# Design review: a minibinder for the ferric uptake regulation protein

The target is the ferric uptake regulation protein of Neisseria gonorrhoeae.

Target sequence: MEKFSNIAQLKDSGLKVTGPRLKILDLFEKHAEEHLSAEDVYRILLEEGVEIGVATIYRVLTQFEQAGILQRHHFETGKAVYELDKGDHHDHIVCVKCGEVTEFHNPEIEALQDKIAEENGYRIVDHALYMYGVCSDCQAKGKR

Starting binder sequence: GFSPEEIEEMFHALVDALKRNGLEELLRAYIQADDSEFREFFERVMREGRFSERERRRFREFFEYIMRNQ

A model of the two together, with the target as the first chain:
Amino acid sequence: MEKFSNIAQLKDSGLKVTGPRLKILDLFEKHAEEHLSAEDVYRILLEEGVEIGVATIYRVLTQFEQAGILQRHHFETGKAVYELDKGDHHDHIVCVKCGEVTEFHNPEIEALQDKIAEENGYRIVDHALYMYGVCSDCQAKGKR
Amino acid sequence: GFSPEEIEEMFHALVDALKRNGLEELLRAYIQADDSEFREFFERVMREGRFSERERRRFREFFEYIMRNQ
């Protein structure tokens, strides 16, 4: 069932269906709640016995980003990571000690952003909010 | 050679250069190109791209590396 959905998704995005594209898209569907670097993608595929060259992985990831299939984040804590483009806006909190990412959406924050923009003569057409902190697990370990 | 980080950077640099120069048809071709189409895409970029000599040399070097290492 997921395979037929992924084929349709590639075609709807105007992309030819290829083995590497199907494998990478299927991987992100299985890891839909995760943020994965290109190296994570390579490692996971290798663990599943699938060998796709590193350059092909980066090419497909950037093609999927440009096609709107994936969203790319370059958090200040590390490498670029990718996730499925869910269509819904959400914001991120990143642990500066371990790199864990928490997603959230808060309409009150959105309303305040709109209000601030209006007060300054702007209409928001897009935004990204990244917060950097220390997660509870790292706090418990004394990492602050 | 190119490290994994450099490969990612070069793909994004290519996309950024295509956008900056208003080369929407080439950007669409990039998005659509599979492995078998990538050599033809590269040739189009070098022919139709309005890059500086420095950019041209870096993209050529990158594409040659990619074609050798798949």
């Amino acid at each position: 069932m997921e395979k037929f959905s992924n084929i349709a998704q590639l075609k709807d995005s105007g992309l030819k269906v290829t083995g590497p594209r199907l494998k990478i898209l299927d991987l992100f569907e299985k890891h839909a709640e995760e943020h994965l670097s290109a190296e994570d993608v390579y490692r996971i595929l290798l663990e599943e016995g699938v060998e796709i060259g590193v350059a092909t992985i980066y090419r497909v990831l950037t093609q999927f980003e440009q096609a709107g299939i994936l969203q790319r984040h370059h958090f200040e804590t590390g490498k670029a990571v990718y996730e499925l483009d869910k269509g819904d806006h959400h914001d991120h909190i990143v642990c500066v000690k371990c790199g864990e990412v928490t997603e959230f959406h808060n309409p009150e924050i959105e309303a305040l952003q709109d209000k601030i923009a209006e007060e300054n003569g702007y209409r928001i057409v897009d935004h990204a909010l990244y917060m950097y902190g220390v997660c509870s697990d790292c706090q418990a370990k004394g990492k602050r | 050679g190119f490290s994994p980080e450099e490969i990612e950077e070069m793909f994004h640099a290519l996309v950024d250069a295509l956008k900056r120069n208003g080369l929407e048809e080439l950007l669409r071709a990039y998005i659509q190109a599979d492995d078998s189409e990538f050599r033809e895409f590269f040739e189009r970029v070098m022919r139709e791209g309005r890059f500086s000599e420095r950019e041209r040399r870096r993209f050529r070097e990158f594409f040659e590396y990619i074609m050798r290492n798949q």

All structures and binding outcomes here are computed predictions, and none has been measured.

## The first helix and the acidic stretch

Following the change of binder Phe11 to His, the target is predicted to be bound far worse than by the starting design, which remains the baseline. In the first helix, Phe11 lies against target Tyr58, Arg59 and Thr62. The histidine candidate has no reliably placed complex, which suggests that this patch needs a larger, less polar ring.

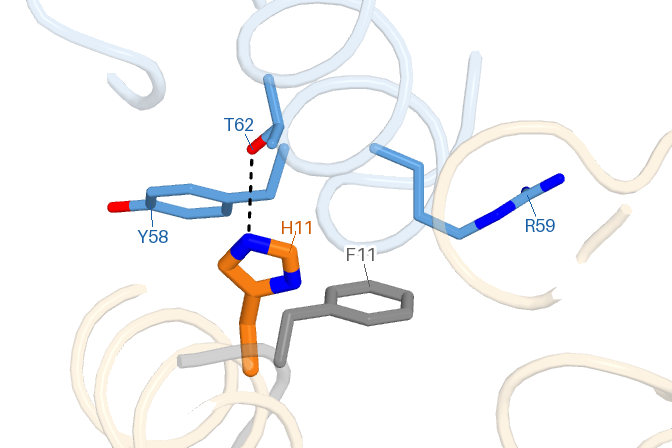
Phe11 to His, with the old binder laid onto the new pose, the old side chain in gray, the new one in orange, and target Tyr58, Arg59 and Thr62 in blue. In every panel, a dashed line is a polar contact in that particular model; the discussion ignores those that don't recur across predictions.

Once Asp35 is changed to Tyr, the binder is expected to hold the target more loosely. This third-helix aspartate forms a salt bridge with target Arg59, which tyrosine only grazes. Binder Asp34 also loses its bridge to target Lys16, so the loss of charge pairing probably outweighs the packing gained elsewhere.

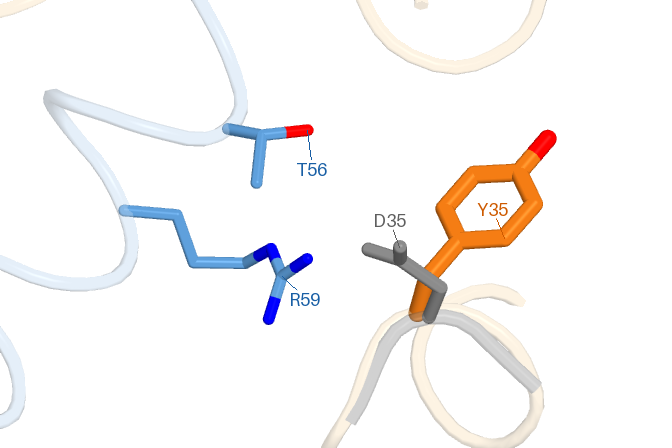
Asp35 to Tyr, beside target Thr56 and Arg59.

Change Asp34 to Asn and the binder ends up weaker in the prediction. From its loop, Asp34 rests against target Lys16 and pairs with its charge. The similarly sized but neutral amide merely brushes target Lys16, Thr18, Arg21 and Arg59, suggesting that charge matters here. Binder Glu8 also loses its salt bridge to target Arg72.

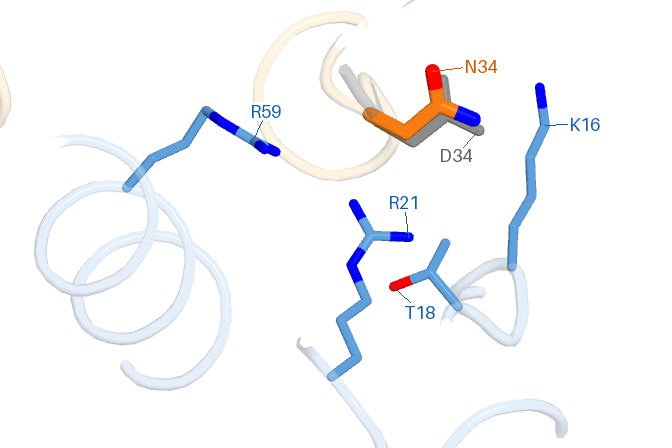
Asp34 to Asn, among target Lys16, Thr18, Arg21 and Arg59.

## Along the third helix

For Met46 to Leu, the computed effect on binding is unfavorable. Neither residue keeps a steady contact with the target. Binder Asp34 loses its bridge to target Lys16, while binder Ile31 gains a backbone hydrogen bond to target Arg21. The cost may be indirect, through the binder's own packing.

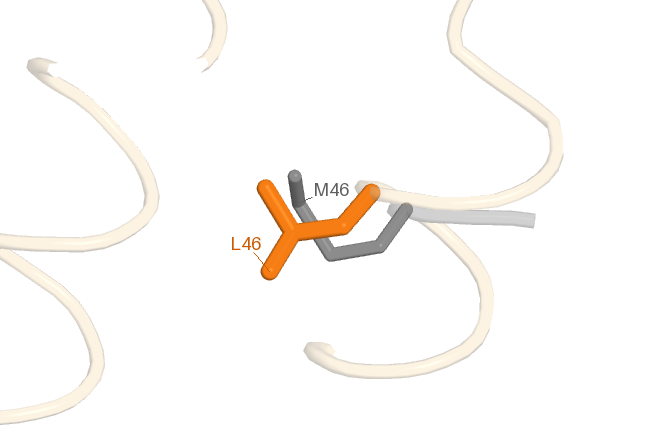
Met46 to Leu, with no target residue near enough to draw.

With Glu37 to Gly, the binder is predicted to bind less avidly. Glutamate's salt bridge to target Lys16 disappears, and binder Glu8 loses contacts with target Tyr58 and Arg72, despite some new packing elsewhere. Glycine favors flexibility, so a loosened third helix could matter more than the missing charge.

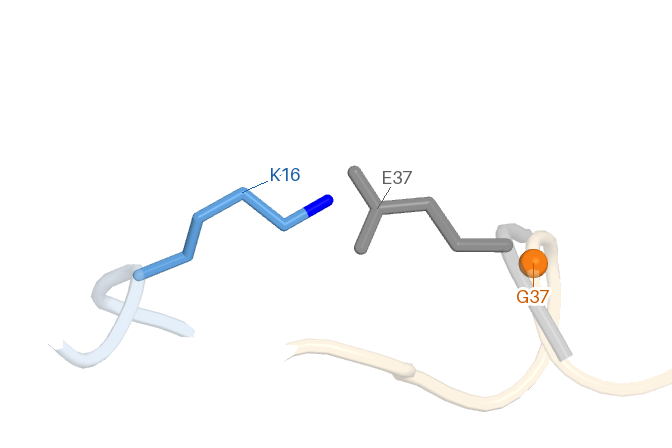
Glu37 to Gly, near target Lys16.

## Facing target Arg72 and Gln66

Following Glu8 to Ser, the target is expected to be bound slightly worse than by the baseline, still the starting design. Serine keeps this first-helix position against target Tyr58, but lacks glutamate's salt bridge to Arg72 and hydrogen bond to Tyr82. New contacts, including a hydrogen bond from binder Asp35 to target Thr56, may soften the loss.

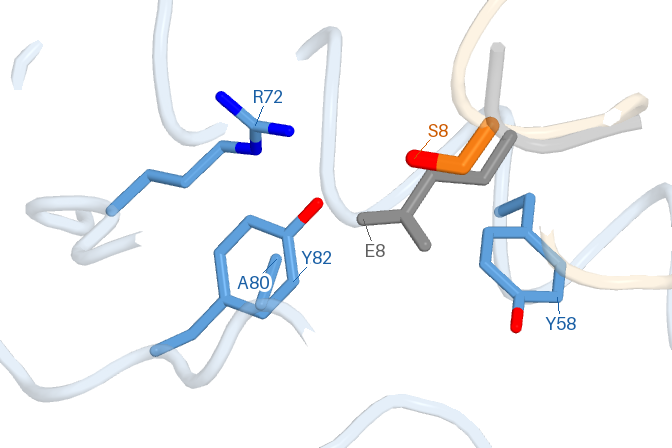
Glu8 to Ser, with target Tyr58, Arg72, Ala80 and Tyr82.

Once Val15 is changed to Asn, the modelled binder holds the target far more loosely. Valine sits against target Gln66, whereas the asparagine candidate yields no trustworthy bound arrangement. A polar side chain less suited to a helix plausibly disturbs a snug fit along the first helix.

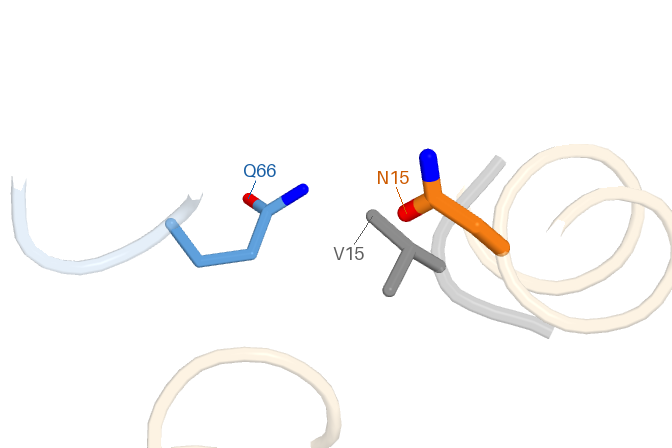
Val15 to Asn, beside target Gln66.

Change Lys19 to Tyr, a helical turn further along, and the predicted result is a far weaker binder. Both side chains hydrogen-bond to target Gln66. Binder Glu8 loses its bridge to target Arg72, but milder setbacks share that loss, so the contacts do not explain the size of this one.

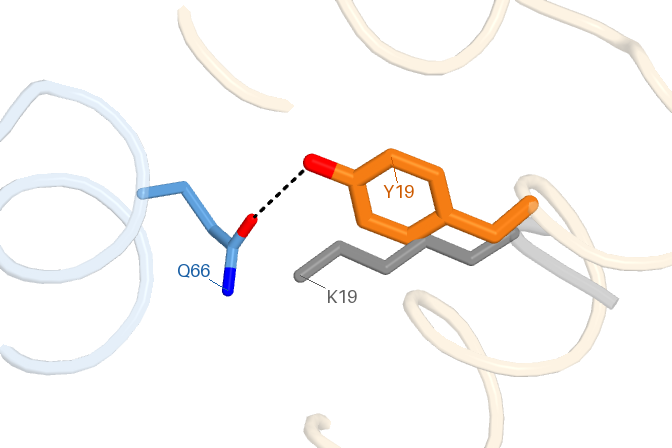
Lys19 to Tyr, beside target Gln66.

For Leu27 to Gln, the computed effect on binding is about neutral. This second-helix position has no lasting target contact with either residue. Contacts gained elsewhere, such as a salt bridge from binder Glu5 to target Lys79, bring no clear benefit, and Leu27 stays.

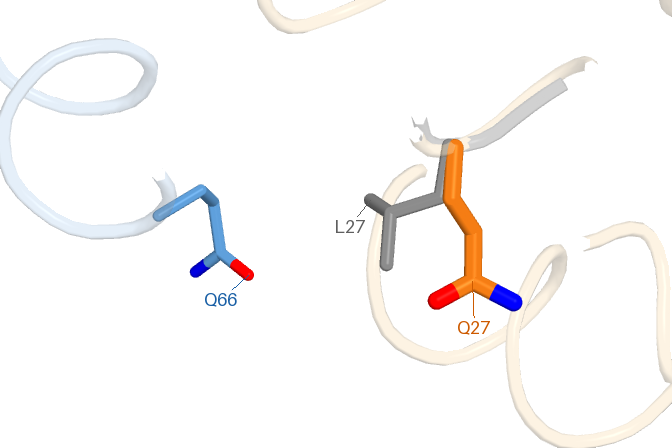
Leu27 to Gln, with target Gln66.

With His12 to Tyr, the binder is predicted to bind more avidly, and this candidate becomes the baseline. In the first helix, tyrosine preserves histidine's packing against target Thr62 and Arg72 and its hydrogen bond to Glu65, though not the one to Arg72. No new contact explains the gain, but the larger ring may fill the site better.

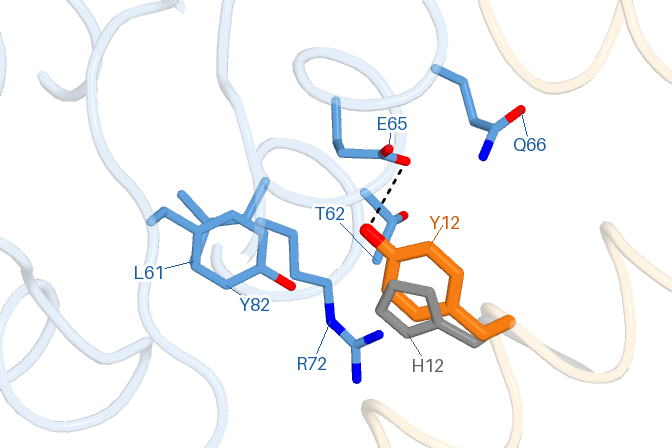
His12 to Tyr, among target Leu61, Thr62, Glu65, Gln66, Arg72 and Tyr82.

## The central loop and the surrounding helices

Following Ala33 to Met, the target is expected to be bound about as well as by the Tyr12 baseline, so alanine stays. Either loop residue hydrogen-bonds through its backbone to target Arg21, Arg59 and Gln63. That reliance on the main chain probably explains why a longer side chain matters little.

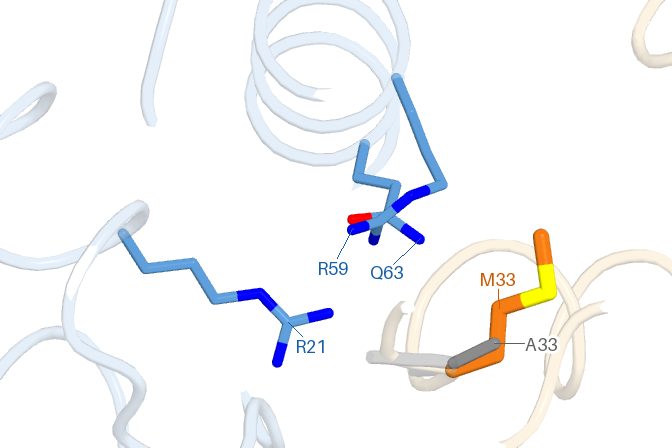
Ala33 to Met, with target Arg21, Arg59 and Gln63.

Once Glu5 is changed to Arg, the modelled binder holds the target much as before, and the change is not kept. Both residues only skim target Tyr58 from the start of the first helix. Tolerance of a reversed charge suggests a peripheral position.

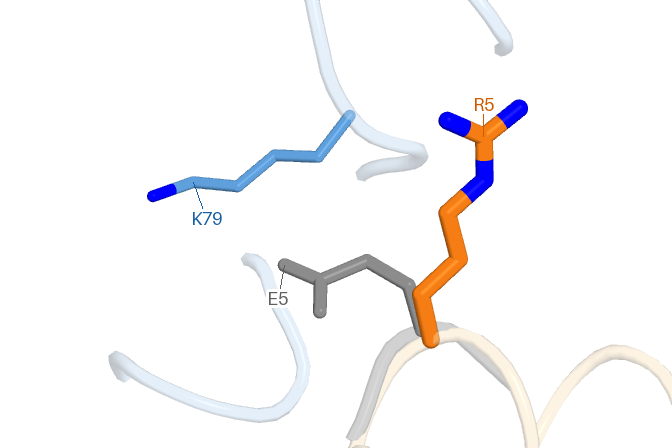
Glu5 to Arg, near target Lys79.

Change Val15 to Ser and the binder ends up weaker in the prediction. Serine trades valine's packing against target Gln66 for a hydrogen bond. Binder Glu8 loses its bridge to target Arg72, and binder Ala33 its backbone bond to target Arg59. Together with the asparagine result, this points to a preference for nonpolar bulk.

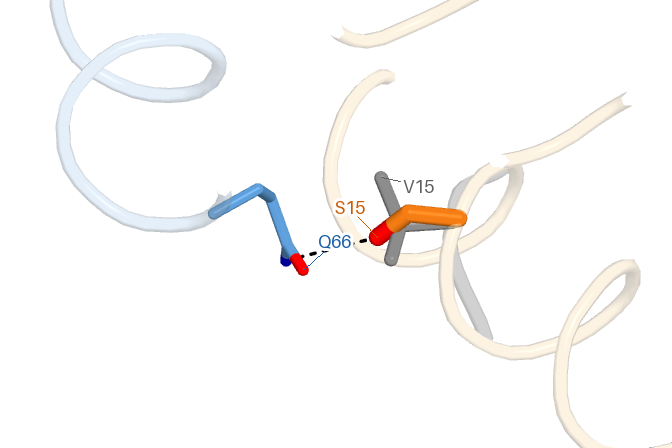
Val15 to Ser, beside target Gln66.

For Tyr30 to Asn, the predicted effect on binding is unfavorable. From the second helix, tyrosine hydrogen-bonds to target Thr62 and leans on Gln63. Asparagine retains only the backbone bond to target Gln63, and binder Lys19 loses its bond to target Gln66. The short amide apparently cannot replace the ring's reach and surface.

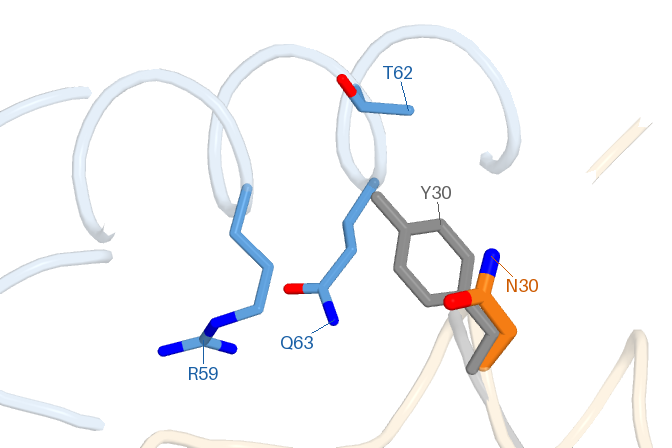
Tyr30 to Asn, with target Arg59, Thr62 and Gln63.

With Glu37 to Gln, the binder is expected to bind about as before, and glutamate stays. The salt bridge to target Lys16 fades to a glancing contact, while binder Asp34 settles against that lysine. This bridge thus seems dispensable, supporting the idea that glycine's cost lies in the helix.

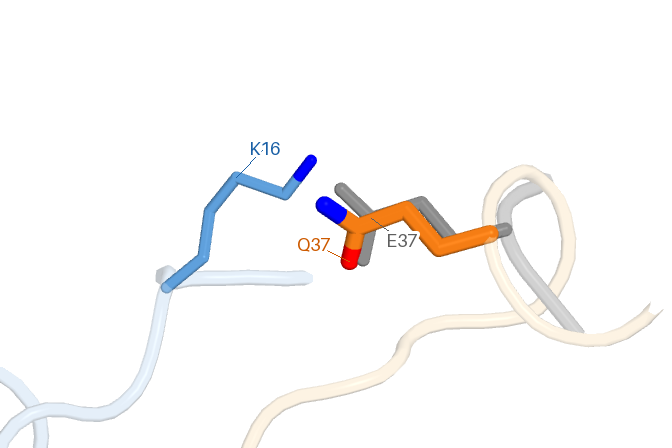
Glu37 to Gln, near target Lys16.

## The rim of the interface

Following Pro4 to His, the target is predicted to be bound better than by the baseline, and His4 is carried forward with Tyr12. At the start of the first helix, proline touches only target Tyr58, while histidine also reaches Tyr42 and Val54. Broader coverage of this aromatic and nonpolar patch probably helps. Binder Asp35 also gains contact with target Thr56.

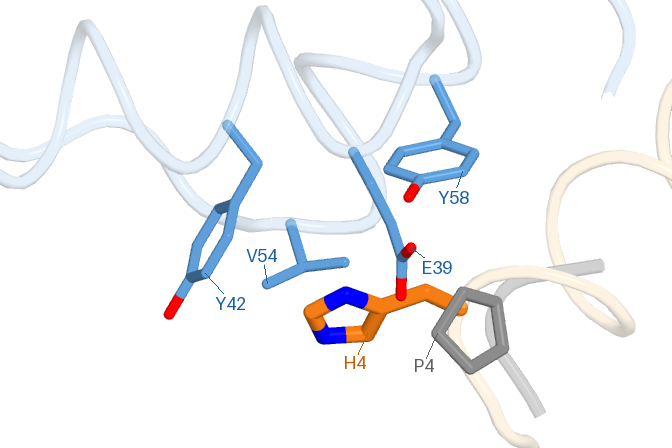
Pro4 to His, among target Glu39, Tyr42, Val54 and Tyr58.

Once Tyr65 is changed to Trp, the modelled binder holds the target more tightly, and Trp65 joins the baseline. Tyrosine in the fourth helix makes no steady target contact, but the larger indole lies against target Val54 and Ala55. Binder Asn69 gains backbone-to-backbone hydrogen bonds with those residues and touches Val54, which binder His4 releases. Engaging the fourth helix likely accounts for the gain.

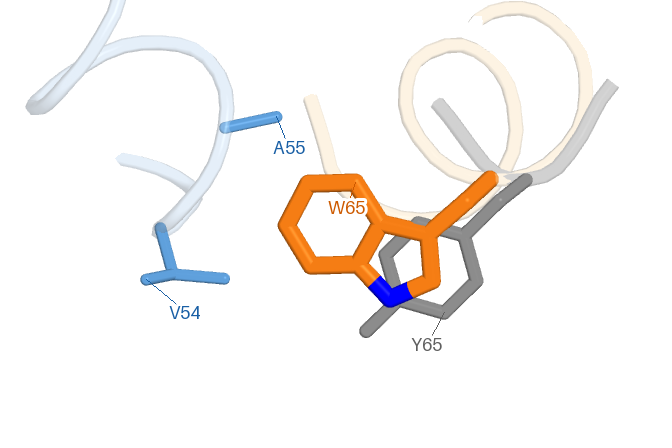
Tyr65 to Trp, beside target Val54 and Ala55.

Change Gln32 to His and predicted binding ends up much like the baseline's, so glutamine stays. At the end of the second helix, histidine keeps the backbone bond to target Arg21, meets target Gly14 and Leu15, and hydrogen-bonds to the Gly14 backbone. These additions may only repay the cost of displacing water.

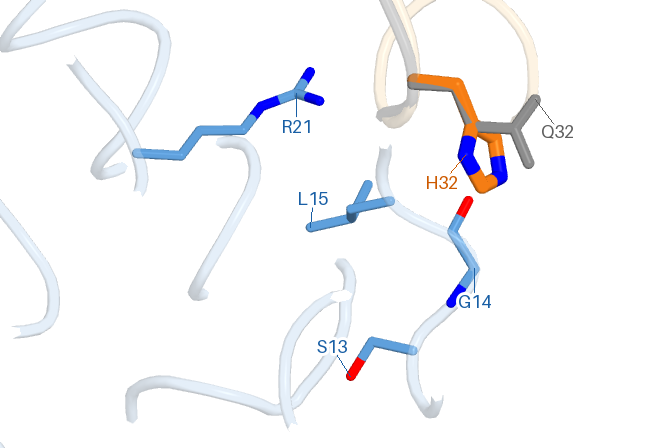
Gln32 to His, with target Ser13, Gly14, Leu15 and Arg21.

## The whole interface

The best design combines His12 to Tyr, Pro4 to His and Tyr65 to Trp. It is predicted to bind far better than the start, with a confidently modelled interface.

Final binder sequence: GFSHEEIEEMFYALVDALKRNGLEELLRAYIQADDSEFREFFERVMREGRFSERERRRFREFFEWIMRNQ

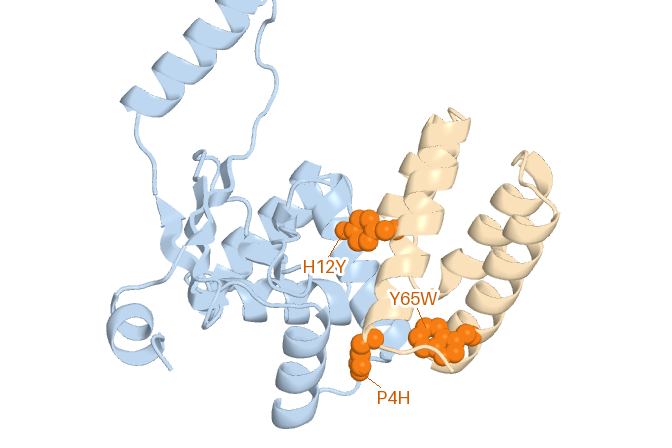
The final complex, with the target in pale blue, the binder in pale orange, and the changed binder side chains His4, Tyr12 and Trp65 as orange spheres.

The predictions favor a binder that lays rings along the target helix running from Val54 to Ala67. Binder Phe11 and Tyr30 cover its middle, around target Arg59 and Thr62, and binder Tyr12 reaches target Glu65 and Arg72. At the rim, binder His4 meets target Tyr42 and Tyr58, while binder Trp65 covers target Val54 and Ala55. A compact nonpolar residue suits binder position 15.

They also favor acids at binder positions 34 and 35, facing target Lys16 and Arg59, and more mildly at position 8, facing target Arg72. Binder positions 32 and 33 bond through the backbone and, like positions 5 and 27, tolerate the replacements tried.

On the binder, the predictions argue against polar replacements for Phe11 or Val15, shortening Tyr30, removing the charge of Asp34 or Asp35, and placing tyrosine at 19, glycine at 37 or leucine at 46.